User: The target is a cyclic nucleotide-binding domain-containing protein from Chloroflexota: MLITVELVMLLKTVSIFAETPEDLLAEVAGLLEEEDVAAGTPIIRKGEHGDCMYIIASGEVRVHDGEHTITYLGERDVVGEMALLDAEPRNADVTASQDSVLLKLNQEAFYELLSRHPEVTRGILKVLARRLRAMTQHAD

The starting antibody Fv, numbered sequentially along each chain, is: VH: QVQLQQPGTDLVKPGASVKLSCKASGYLFSFHFIHWVKQRPGQGLEWIGNIRPLNDKINQNEKFKNKATLTVDKSSSTAYMHLSSLTSEDSAVYYCAIRYSRNNYWGQGTTLTVSS VL: DIVMTQSQKFMSTSVGDRVSVTCKASQNIGNNLAWYQQKPGQSPKALIYSASNRLSGVPDRFTGSGSGTDFTLTISDVQSEDLTEYFCEQGNFSSVTFGGGTKLEIK

Here is the predicted structure of the unmutated complex.
């Protein structure tokens, strides 16, 4: 897959990469796998072990629990961001609601990249620390 | 806003070839299939095929596999269709189109006339 | 390949009437059907997606219905600008097919 300005720009919208140097986003882009998914195709099944993240490059997916729709996600949205960092059973179903192009980032390949580029790991830790501070500032 | 720009007309002789263009703007060019559709005068629409710029992935109507070759130039956000061995049956309007955000967007079409 | 059939090539109607254009798929396509309007010398304009969903800017007098194999575009209160040609379409990334078209003419 050719690495383009558009592909790097798409990765910049993924929140865990907000603090990742741009030149290293090109390396992350090299790990992306393209998947074409026809409307109606299941992408993620609740309860299955998940070890990858998806970016919606085009189209639309439905996030749901059985027949109950939780939300719809479209171009530039991300599914399974946390599964990239820590593979856990999926907590919702995801099904293509329109013909969609997904960019898949596998946890195993990503961890291999992190081992070569600790700057990426530091950027992710910054984002996670920021999220944790935001959560603890809200009254319970 | 999504726009697909096509030249208005082209006139060619039988046996020649032609390269039709479709310049895209207003969306992420790499990630969407660009479709090509033929319409002869007074007739319906006929799907030729499509191409996705990200990896040059092509799906094509078998009828057109020996007639049309689809390519893209990502640096200019332009899709191309090369038509070979032209005959009068190739005289038609040729559209490019994309599906974006639940809509289908169409170029204005290029009218190709094959005449001796 | 899925064949899309519009059995009536021409239909006569009058301004103010209600007219229905039909489209039949050769196999079950669920609601994966779009309707297009095409005026002479212009590119097709999408009216309906997913069988029944009107696109933004399309007048309320256009309605789509049906599922499976039998689909209908209904135009209520026909206007003079509606006297043109209509196509159905189905498809996905790998294959697209169109109906043969139905031209509405003044009676």
């Amino acid at each position: 897959m050719l690495i383009t300005v558009e592909l790097v720009m798409l990765l910049k919208t993924v929140s865990i990469f907000a603090e990742t140097p741009e030149d290293l986003l090109a390396e992350v882009a090299g790990l992306l796998e393209e998947e074409d998914v026809a409307a109606g195709t299941p992408i993620i099944r609740k309860g299955e072990h998940g070890d990858c993240m998806y970016i919606i490059a085009s189209g639309e997916v439905r996030v749901h629990d059985g027949e109950h729709t939780i939300t719809y996600l479209g171009e530039r949205d991300v599914v399974g961001e946390m599964a990239l960092l820590d593979a856990e059973p999926r907590n919702a179903d995801v099904t293509a609601s329109q013909d969609s192009v997904l960019l898949k980032l596998n946890q195993e390949a990503f961890y291999e990249l992190l081992s070569r580029h600790p700057e990426v790991t530091r950027g992710i830790l910054k984002v996670l620390a920021r999220r944790l501070r935001a959560m603890t500032q809200h009254a319970d | 806003q999504v726009q697909l720009q096509q030249p208005g007309t082209d006139l060619v002789k039988p046996g020649a070839s032609v390269k039709l263009s479709c310049k895209a703007s207003g969306y992420l060019f790499s990630f969407h299939f660009i479709h090509w559709v033929k319409q002869r005068p007074g007739q319906g629409l006929e799907w030729i095929g499509n191409i996705r710029p990200l990896n040059d992935k092509i799906n094509q109507n078998e009828k057109f596999k020996n007639k049309a070759t689809l390519t893209v130039d990502k640096s200019s956000s332009t899709a191309y269709m090369h038509l070979s061995s032209l005959t009068s049956e190739d005289s038609a309007v040729y559209y490019c189109a994309i599906r974006y955000s639940r809509n289908n967007y169409w170029g204005q079409g290029t009218t190709l006339t094959v005449s001796s | 390949d899925i064949v899309m059939t519009q059995s009536q090539k021409f239909m006569s109607t009058s301004v103010g009437d209600r007219v229905s254009v039909t489209c039949k798929a050769s196999q079950n396509i669920g609601n994966n059907l779009a309707w297009y309007q095409q005026k002479p010398g212009q590119s097709p304009k999408a009216l309906i997606y997913s069988a029944s969903n009107r696109l933004s800017g399309v007048p309320d007098r256009f309605t789509g219905s049906g599922s499976g194999t039998d689909f209908t575009l209904t135009i209520s209160d026909v206007q003079s600008e509606d006297l043109t040609e209509y196509f159905c379409e189905q498809g996905n990334f790998s294959s697209v097919t169109f109906g043969g078209g139905t031209k509405l003419e003044i009676k």

Reply: All structures and binding effects here are computed, not measured.

User: The first round makes heavy-chain Arg52Tyr and Arg102His. Better, worse or a tie?

Reply: Far worse, by prediction. Arg52 forms salt bridges with target Glu34 and Asp36, and Arg102 with target Glu60. The variant cannot be placed reliably, plausibly because both substitutions withdraw positive charge from an acidic surface.

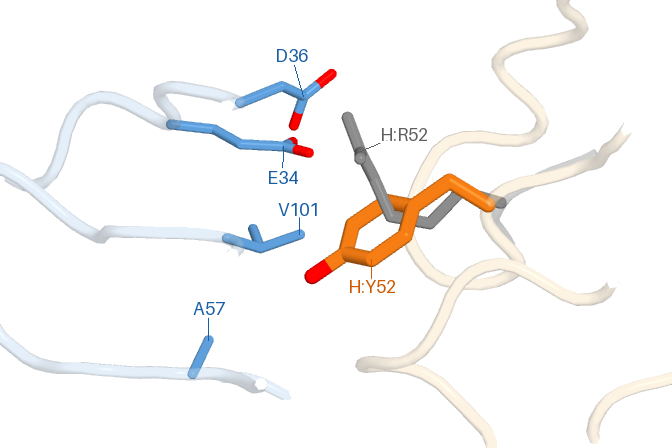
Heavy-chain Arg52Tyr near target Glu34, Asp36 and Val101, with the old side chain gray, the new one orange and target residues blue. Only one of the repeated predictions is pictured each time, with dashes for its possible hydrogen bonds; the text counts only contacts that most of the models share.

User: Do heavy-chain Leu28Thr and His32Asn make a stronger binder, a weaker one, or no change?

Reply: A much weaker predicted binder. Leu28 lies against target Glu6 and Arg76, and His32 against target Ser58. Smaller side chains may leave those spots unfilled, though no dependable pose emerges to show it.

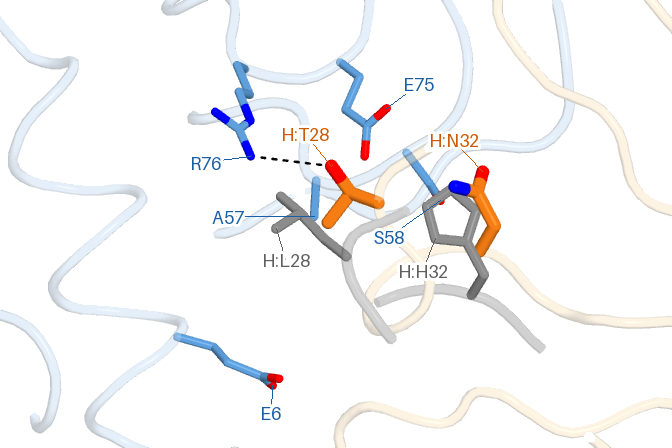
Heavy-chain Leu28Thr and His32Asn near target Glu6, Ser58 and Arg76.

User: After heavy-chain Ser30Thr and light-chain Asn92Ser, is binding more or less avid?

Reply: Less avid, the model suggests, so the start remains the running best. Thr30 keeps serine's hydrogen bonds to target Glu6, and light-chain 92 still only grazes target Asp99. Heavy-chain Arg52 loses its packing against target Glu34, but the contacts explain little.

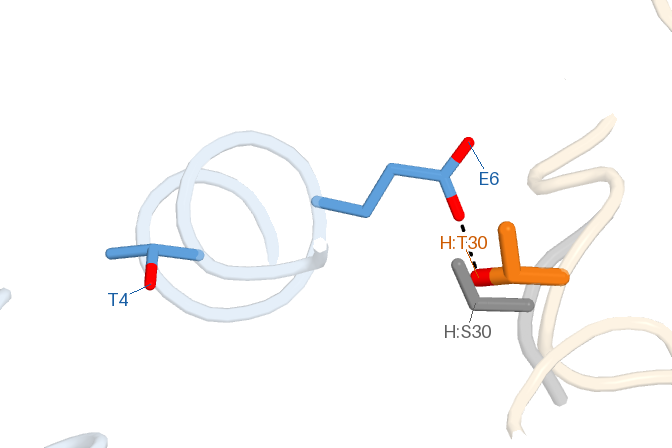
Heavy-chain Ser30Thr beside target Thr4 and Glu6.

User: How would you tag heavy-chain Ser30Asn with light-chain Phe93Trp?

Reply: Better in the predictions, and it becomes the running best. Asn30, in CDR-H1, keeps the hydrogen bonds to target Glu6, adds one to the target's Met1 backbone and touches its Ile3. The larger Trp93, in CDR-L3, retains contact with target Asp36, Asp99 and Ser100, reaches Val101, and gains a backbone hydrogen bond to Asp99. Either substitution could be responsible.

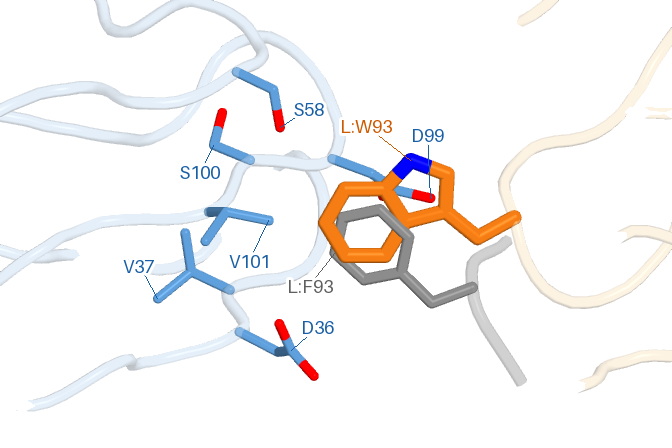
Light-chain Phe93Trp among target Asp36, Asp99, Ser100 and Val101.

User: Where do heavy-chain Asn30Arg and light-chain Trp93Tyr fall: stronger, weaker or unchanged?

Reply: Far weaker, as modelled, and the pose shifts. Arg30 gives up the hydrogen bonds to target Met1 and Glu6, merely brushing Leu2 and Glu34. Tyr93 leaves tryptophan's patch for target Gly59. Arginine may be too long for this position, despite the acid nearby.

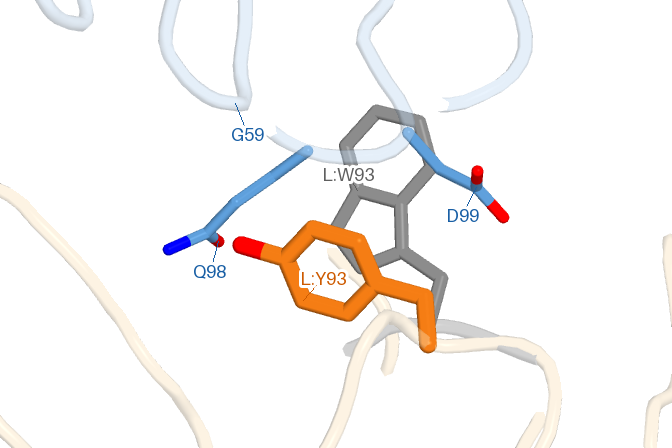
Light-chain Trp93Tyr near target Gly59, Gln98 and Asp99, with the old binder laid onto the new pose.

User: What happens to binding with heavy-chain Arg102Lys and light-chain Asn92Arg?

Reply: It is predicted to fall sharply. Arg102 pairs with target Glu60 and Asn92 rests against target Asp99, but the variant has no trustworthy pose. Lysine keeps the charge and the new arginine adds more, so charge alone seems insufficient.

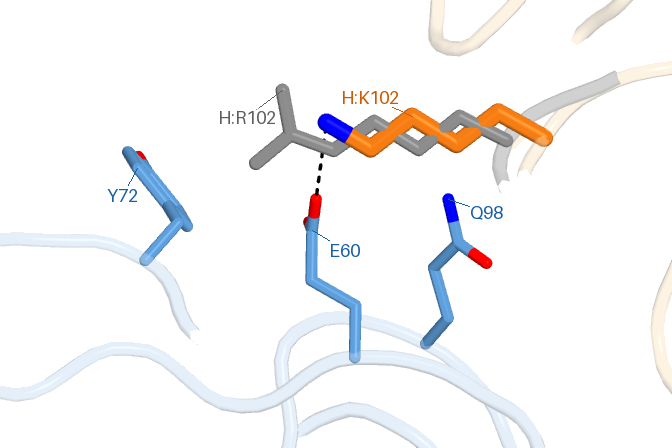
Heavy-chain Arg102Lys near target Glu60, Tyr72 and Gln98.

User: Are heavy-chain Asn55Asp and Tyr100Asp better, worse or level?

Reply: Better, by computation, and both carry forward. Asn55 only skims target Glu34, and Asp55 has no lasting contact. Asp100, in CDR-H3, trades tyrosine's packing against target Glu75 for a light touch on Ser58 and Gly59.

The gains lie elsewhere: heavy-chain Asn103 hydrogen-bonds to target Glu75, while heavy-chain Ser101 and light-chain Ser50 engage target Gln98. Removing the ring may let the loop settle differently. The costs are heavy-chain Lys57's salt bridge and light-chain Trp93's backbone hydrogen bond.

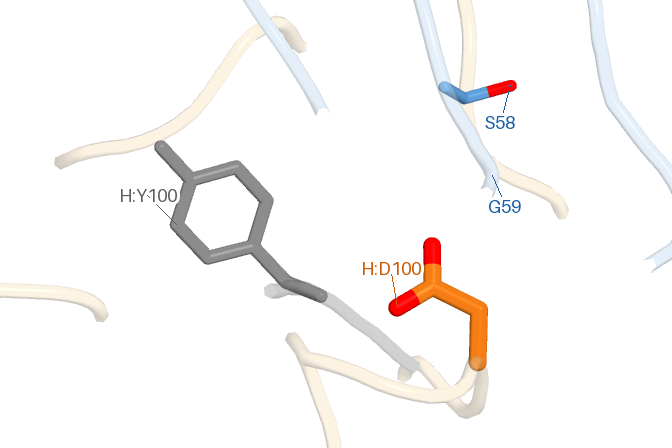
Heavy-chain Tyr100Asp near target Ser58 and Gly59, with the old binder laid onto the new pose.

User: Stronger, weaker or the same with heavy-chain Phe29Leu and Asn30Lys?

Reply: Expected to be much weaker. Position 29 loses its backbone hydrogen bond to target Glu6. Lys30 still touches target Ile3 and Glu6 but makes none of asparagine's hydrogen bonds. Together, the substitutions seem to loosen the loop's hold on the target's N-terminus.

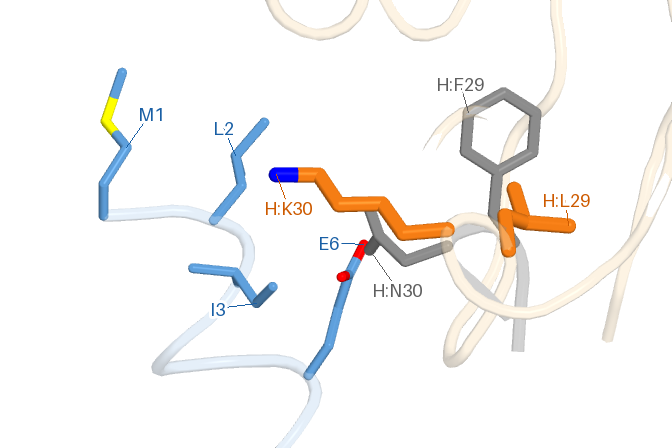
Heavy-chain Asn30Lys and Phe29Leu beside target Met1, Ile3 and Glu6.

User: Does the antibody hold more or less tightly after heavy-chain His32Asn and Leu54Gly?

Reply: Far less tightly, the predictions say. Asn32 preserves a hydrogen bond to target Glu75 but loses histidine's contact with Ser58. Gly54, in CDR-H2, has no side chain to cover target Ile3 and Glu34 as leucine does. Heavy-chain Phe31 also loses target Ile3, suggesting that this hydrophobic spot needs covering.

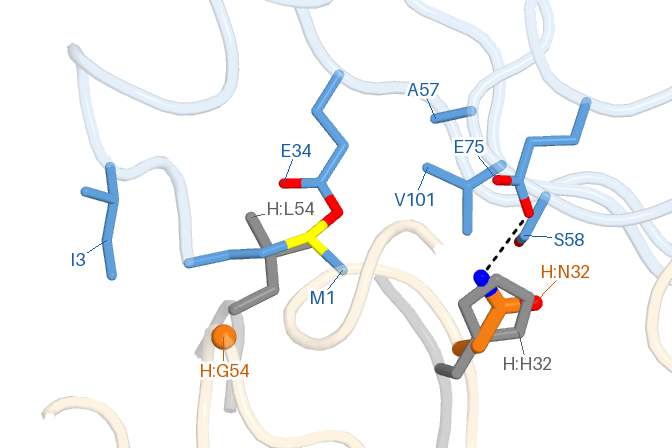
Heavy-chain His32Asn and Leu54Gly near target Ile3, Glu34, Ser58 and Glu75.

User: What is the verdict on heavy-chain Phe31Ile, Leu54Phe and Asp100Thr with light-chain Asn92Ile?

Reply: Predicted to be far worse, with no convincing pose. Phe31 fills a hydrophobic patch of target Ile3, Leu7, Ala57 and Leu103, which isoleucine may cover poorly. Leu54 also touches that Ile3, while Asp100 and Asn92 make only glancing contacts. No single substitution can be blamed.

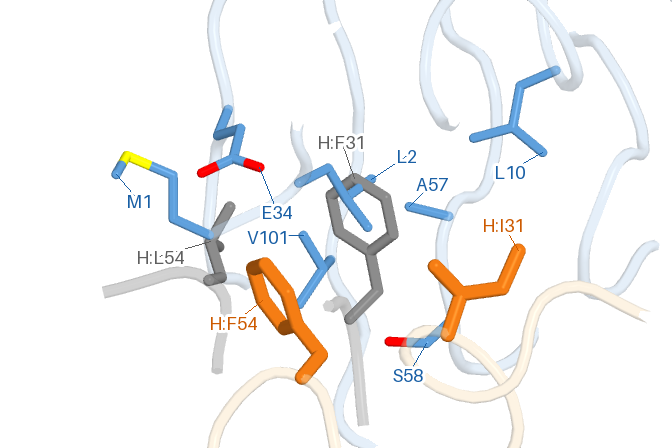
Heavy-chain Phe31Ile and Leu54Phe near target Leu10, Glu34, Ala57 and Val101.

User: Which bin suits heavy-chain Leu28Thr with light-chain Trp93Leu: stronger, weaker or no change?

Reply: Much weaker, computationally, and the binder's placement is uncertain. Leu28 lies against target Glu6, Leu10 and Glu75, and Trp93 spans target Asp36 and Asp99 to Val101. Both replacements are smaller, so lost packing is a plausible cause.

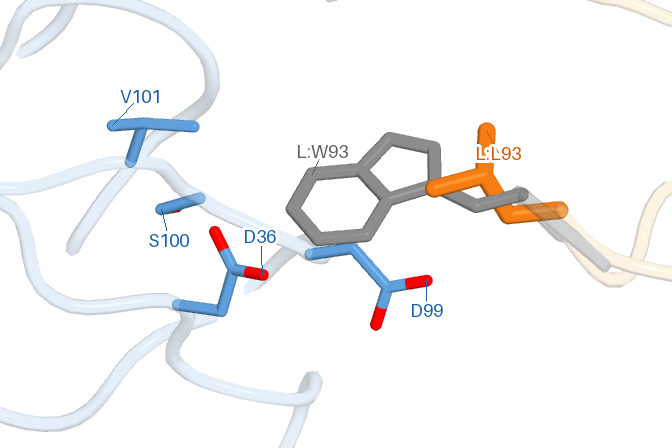
Light-chain Trp93Leu near target Asp36, Asp99 and Val101, with the variant laid onto the earlier design's pose.

User: More or less avid with heavy-chain Leu54Arg and light-chain Asn92Asp?

Reply: More avid, the model suggests, making this the running best. Arg54 keeps leucine's contacts with target Ile3 and Glu34 and adds salt bridges to Glu34 and Asp36. Its long stem and charged tip appear to suit a hydrophobic spot bordered by acids. Asp92 puts a like charge near target Asp99, though neighbouring Trp93 regains its backbone hydrogen bond there. Neither substitution is tested alone.

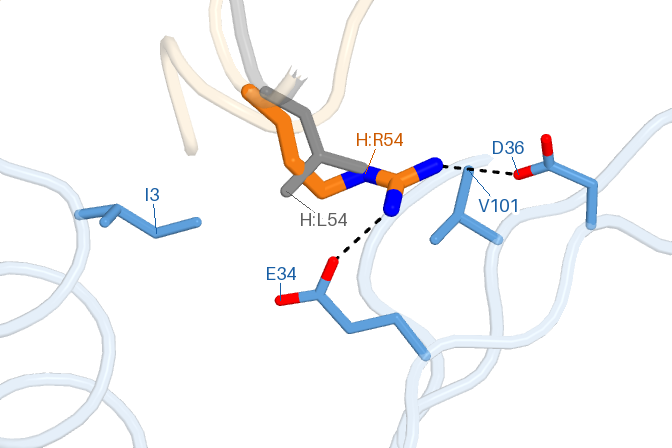
Heavy-chain Leu54Arg among target Ile3, Glu34 and Asp36.

User: How do heavy-chain Asn30Tyr and Phe31Gln rate?

Reply: Far worse by prediction, without a reliable pose. Tyrosine may be too bulky to reproduce Asn30's hydrogen bonds to target Met1 and Glu6, and polar glutamine seems a poor match for the hydrophobic patch under Phe31.

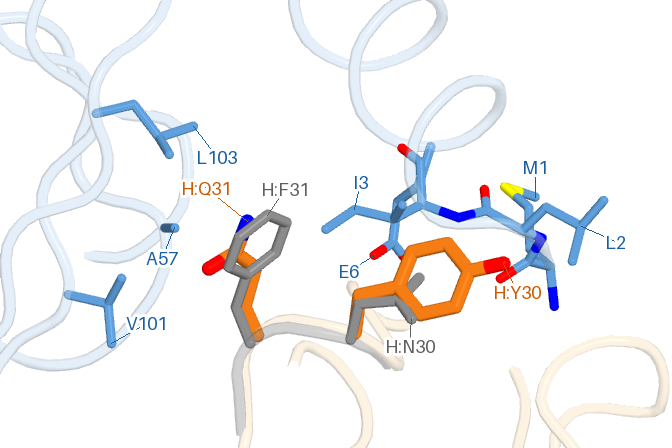
Heavy-chain Phe31Gln and Asn30Tyr near target Met1, Ile3, Glu6 and Leu103, with the variant laid onto the earlier design's pose.

User: Take heavy-chain Asn30His and Ser101Gly with light-chain Tyr49Arg and Asn53Arg. Stronger, weaker or unchanged?

Reply: Stronger, as modelled, and all four join the running best. His30 preserves asparagine's contacts. Gly101 swaps serine's packing against target Glu60 and Gln98 for a backbone hydrogen bond to Gln98.

On the light chain, framework Tyr49 only grazes target Glu60, and Asn53 in CDR-L2 has no stable contact. As arginines, both form salt bridges with Glu60, and Arg53 also lies against target Tyr72. Heavy-chain Arg102 releases Glu60 and now pairs with target Asp77. The added charge pairing may explain the gain, though no substitution is isolated.

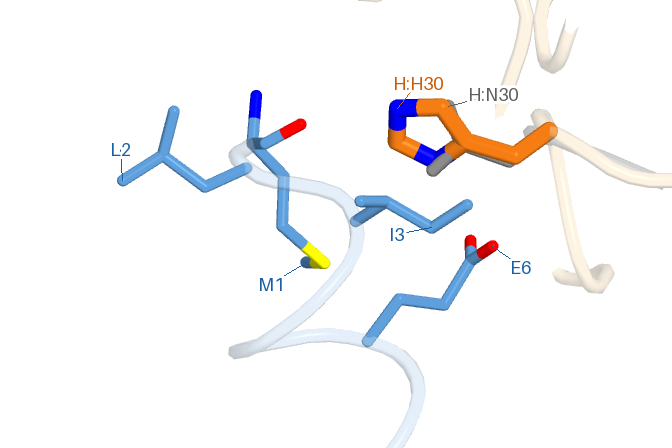
Heavy-chain Asn30His beside target Met1, Ile3 and Glu6.

User: Do heavy-chain Phe29Tyr and Phe31Ala tighten or loosen binding?

Reply: They are predicted to loosen it greatly. Tyr29 keeps the backbone hydrogen bond to target Glu6. Ala31 retains target Ala57 and Ser58 but loses Ile3, Leu7, Glu34, Val101 and Leu103, and heavy-chain His30 lets go of target Met1. The uncovered hydrophobic patch is the likeliest cause.

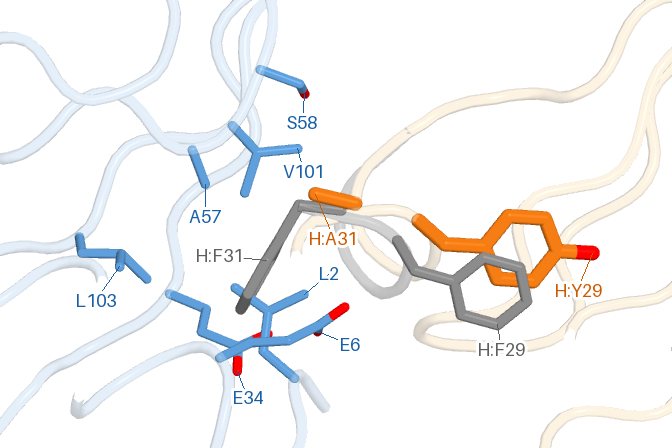
Heavy-chain Phe31Ala and Phe29Tyr near target Glu6, Ala57, Val101 and Leu103.

User: Better, worse or tied for heavy-chain His30Arg, Arg54His and Arg102His with light-chain Asp92Ser?

Reply: Worse, in the predictions, and the pose moves. Arg30 gains a salt bridge to target Glu6 but loses histidine's hydrogen bonds to Met1 and Glu6. His54 and His102 make hydrogen bonds where the arginines make salt bridges to target Glu34 and Asp77. Ser92 removes the like charge near target Asp99, which apparently does not compensate.

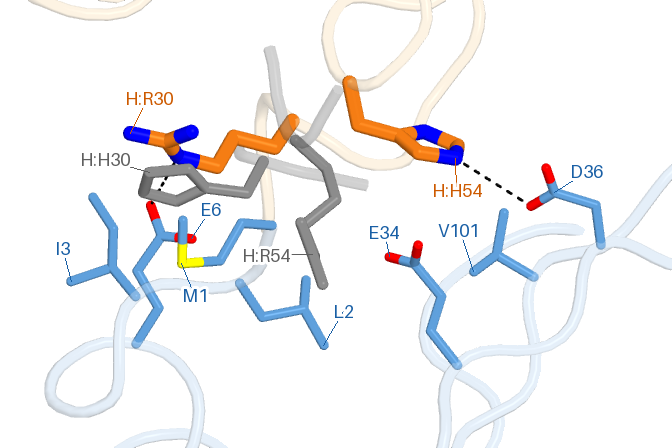
Heavy-chain His30Arg and Arg54His near target Met1, Glu6, Glu34 and Asp36.

User: Which design is best overall?

Reply: The one from round fourteen, predicted to bind far better than the start, with a confidently modelled interface. It carries heavy-chain Ser30His, Leu54Arg, Asn55Asp, Tyr100Asp and Ser101Gly, and light-chain Tyr49Arg, Asn53Arg, Asn92Asp and Phe93Trp.

Its sequence is: VH: QVQLQQPGTDLVKPGASVKLSCKASGYLFHFHFIHWVKQRPGQGLEWIGNIRPRDDKINQNEKFKNKATLTVDKSSSTAYMHLSSLTSEDSAVYYCAIRDGRNNYWGQGTTLTVSS VL: DIVMTQSQKFMSTSVGDRVSVTCKASQNIGNNLAWYQQKPGQSPKALIRSASRRLSGVPDRFTGSGSGTDFTLTISDVQSEDLTEYFCEQGDWSSVTFGGGTKLEIK

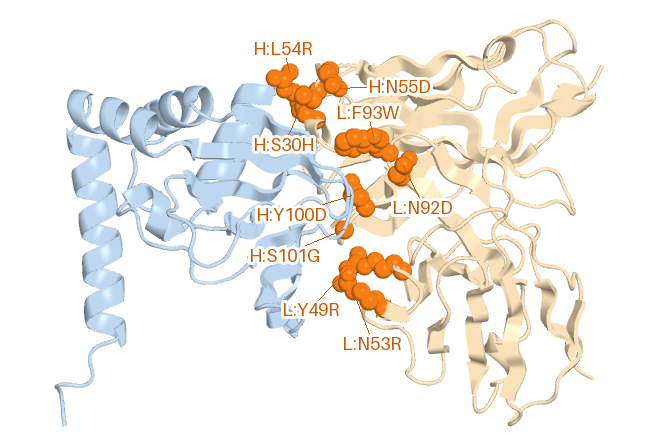
The whole final complex, with the target pale blue, the binder pale orange and side chains that differ from the start as orange spheres.

User: What does this target want from a binder?

Reply: The predictions favor a heavy-chain CDR-H1 with Phe31 on the target's hydrophobic patch, Leu28, Phe29 and His32 retained, and asparagine or histidine at 30 hydrogen-bonding to target Met1 and Glu6. They favor arginines facing target acids: heavy-chain 52 at Asp36, 54 at Glu34 and 102 at Asp77, and light-chain 49 and 53 at Glu60. Light-chain 93 does best with a broad tryptophan ring.

They disfavor arginine, lysine or tyrosine at heavy-chain 30, shrinking the packing residues, and replacing the salt-bridging arginines. Aspartates appear tolerated at heavy-chain 55 and 100 and light-chain 92. Because substitutions always come in groups, each preference remains an inference.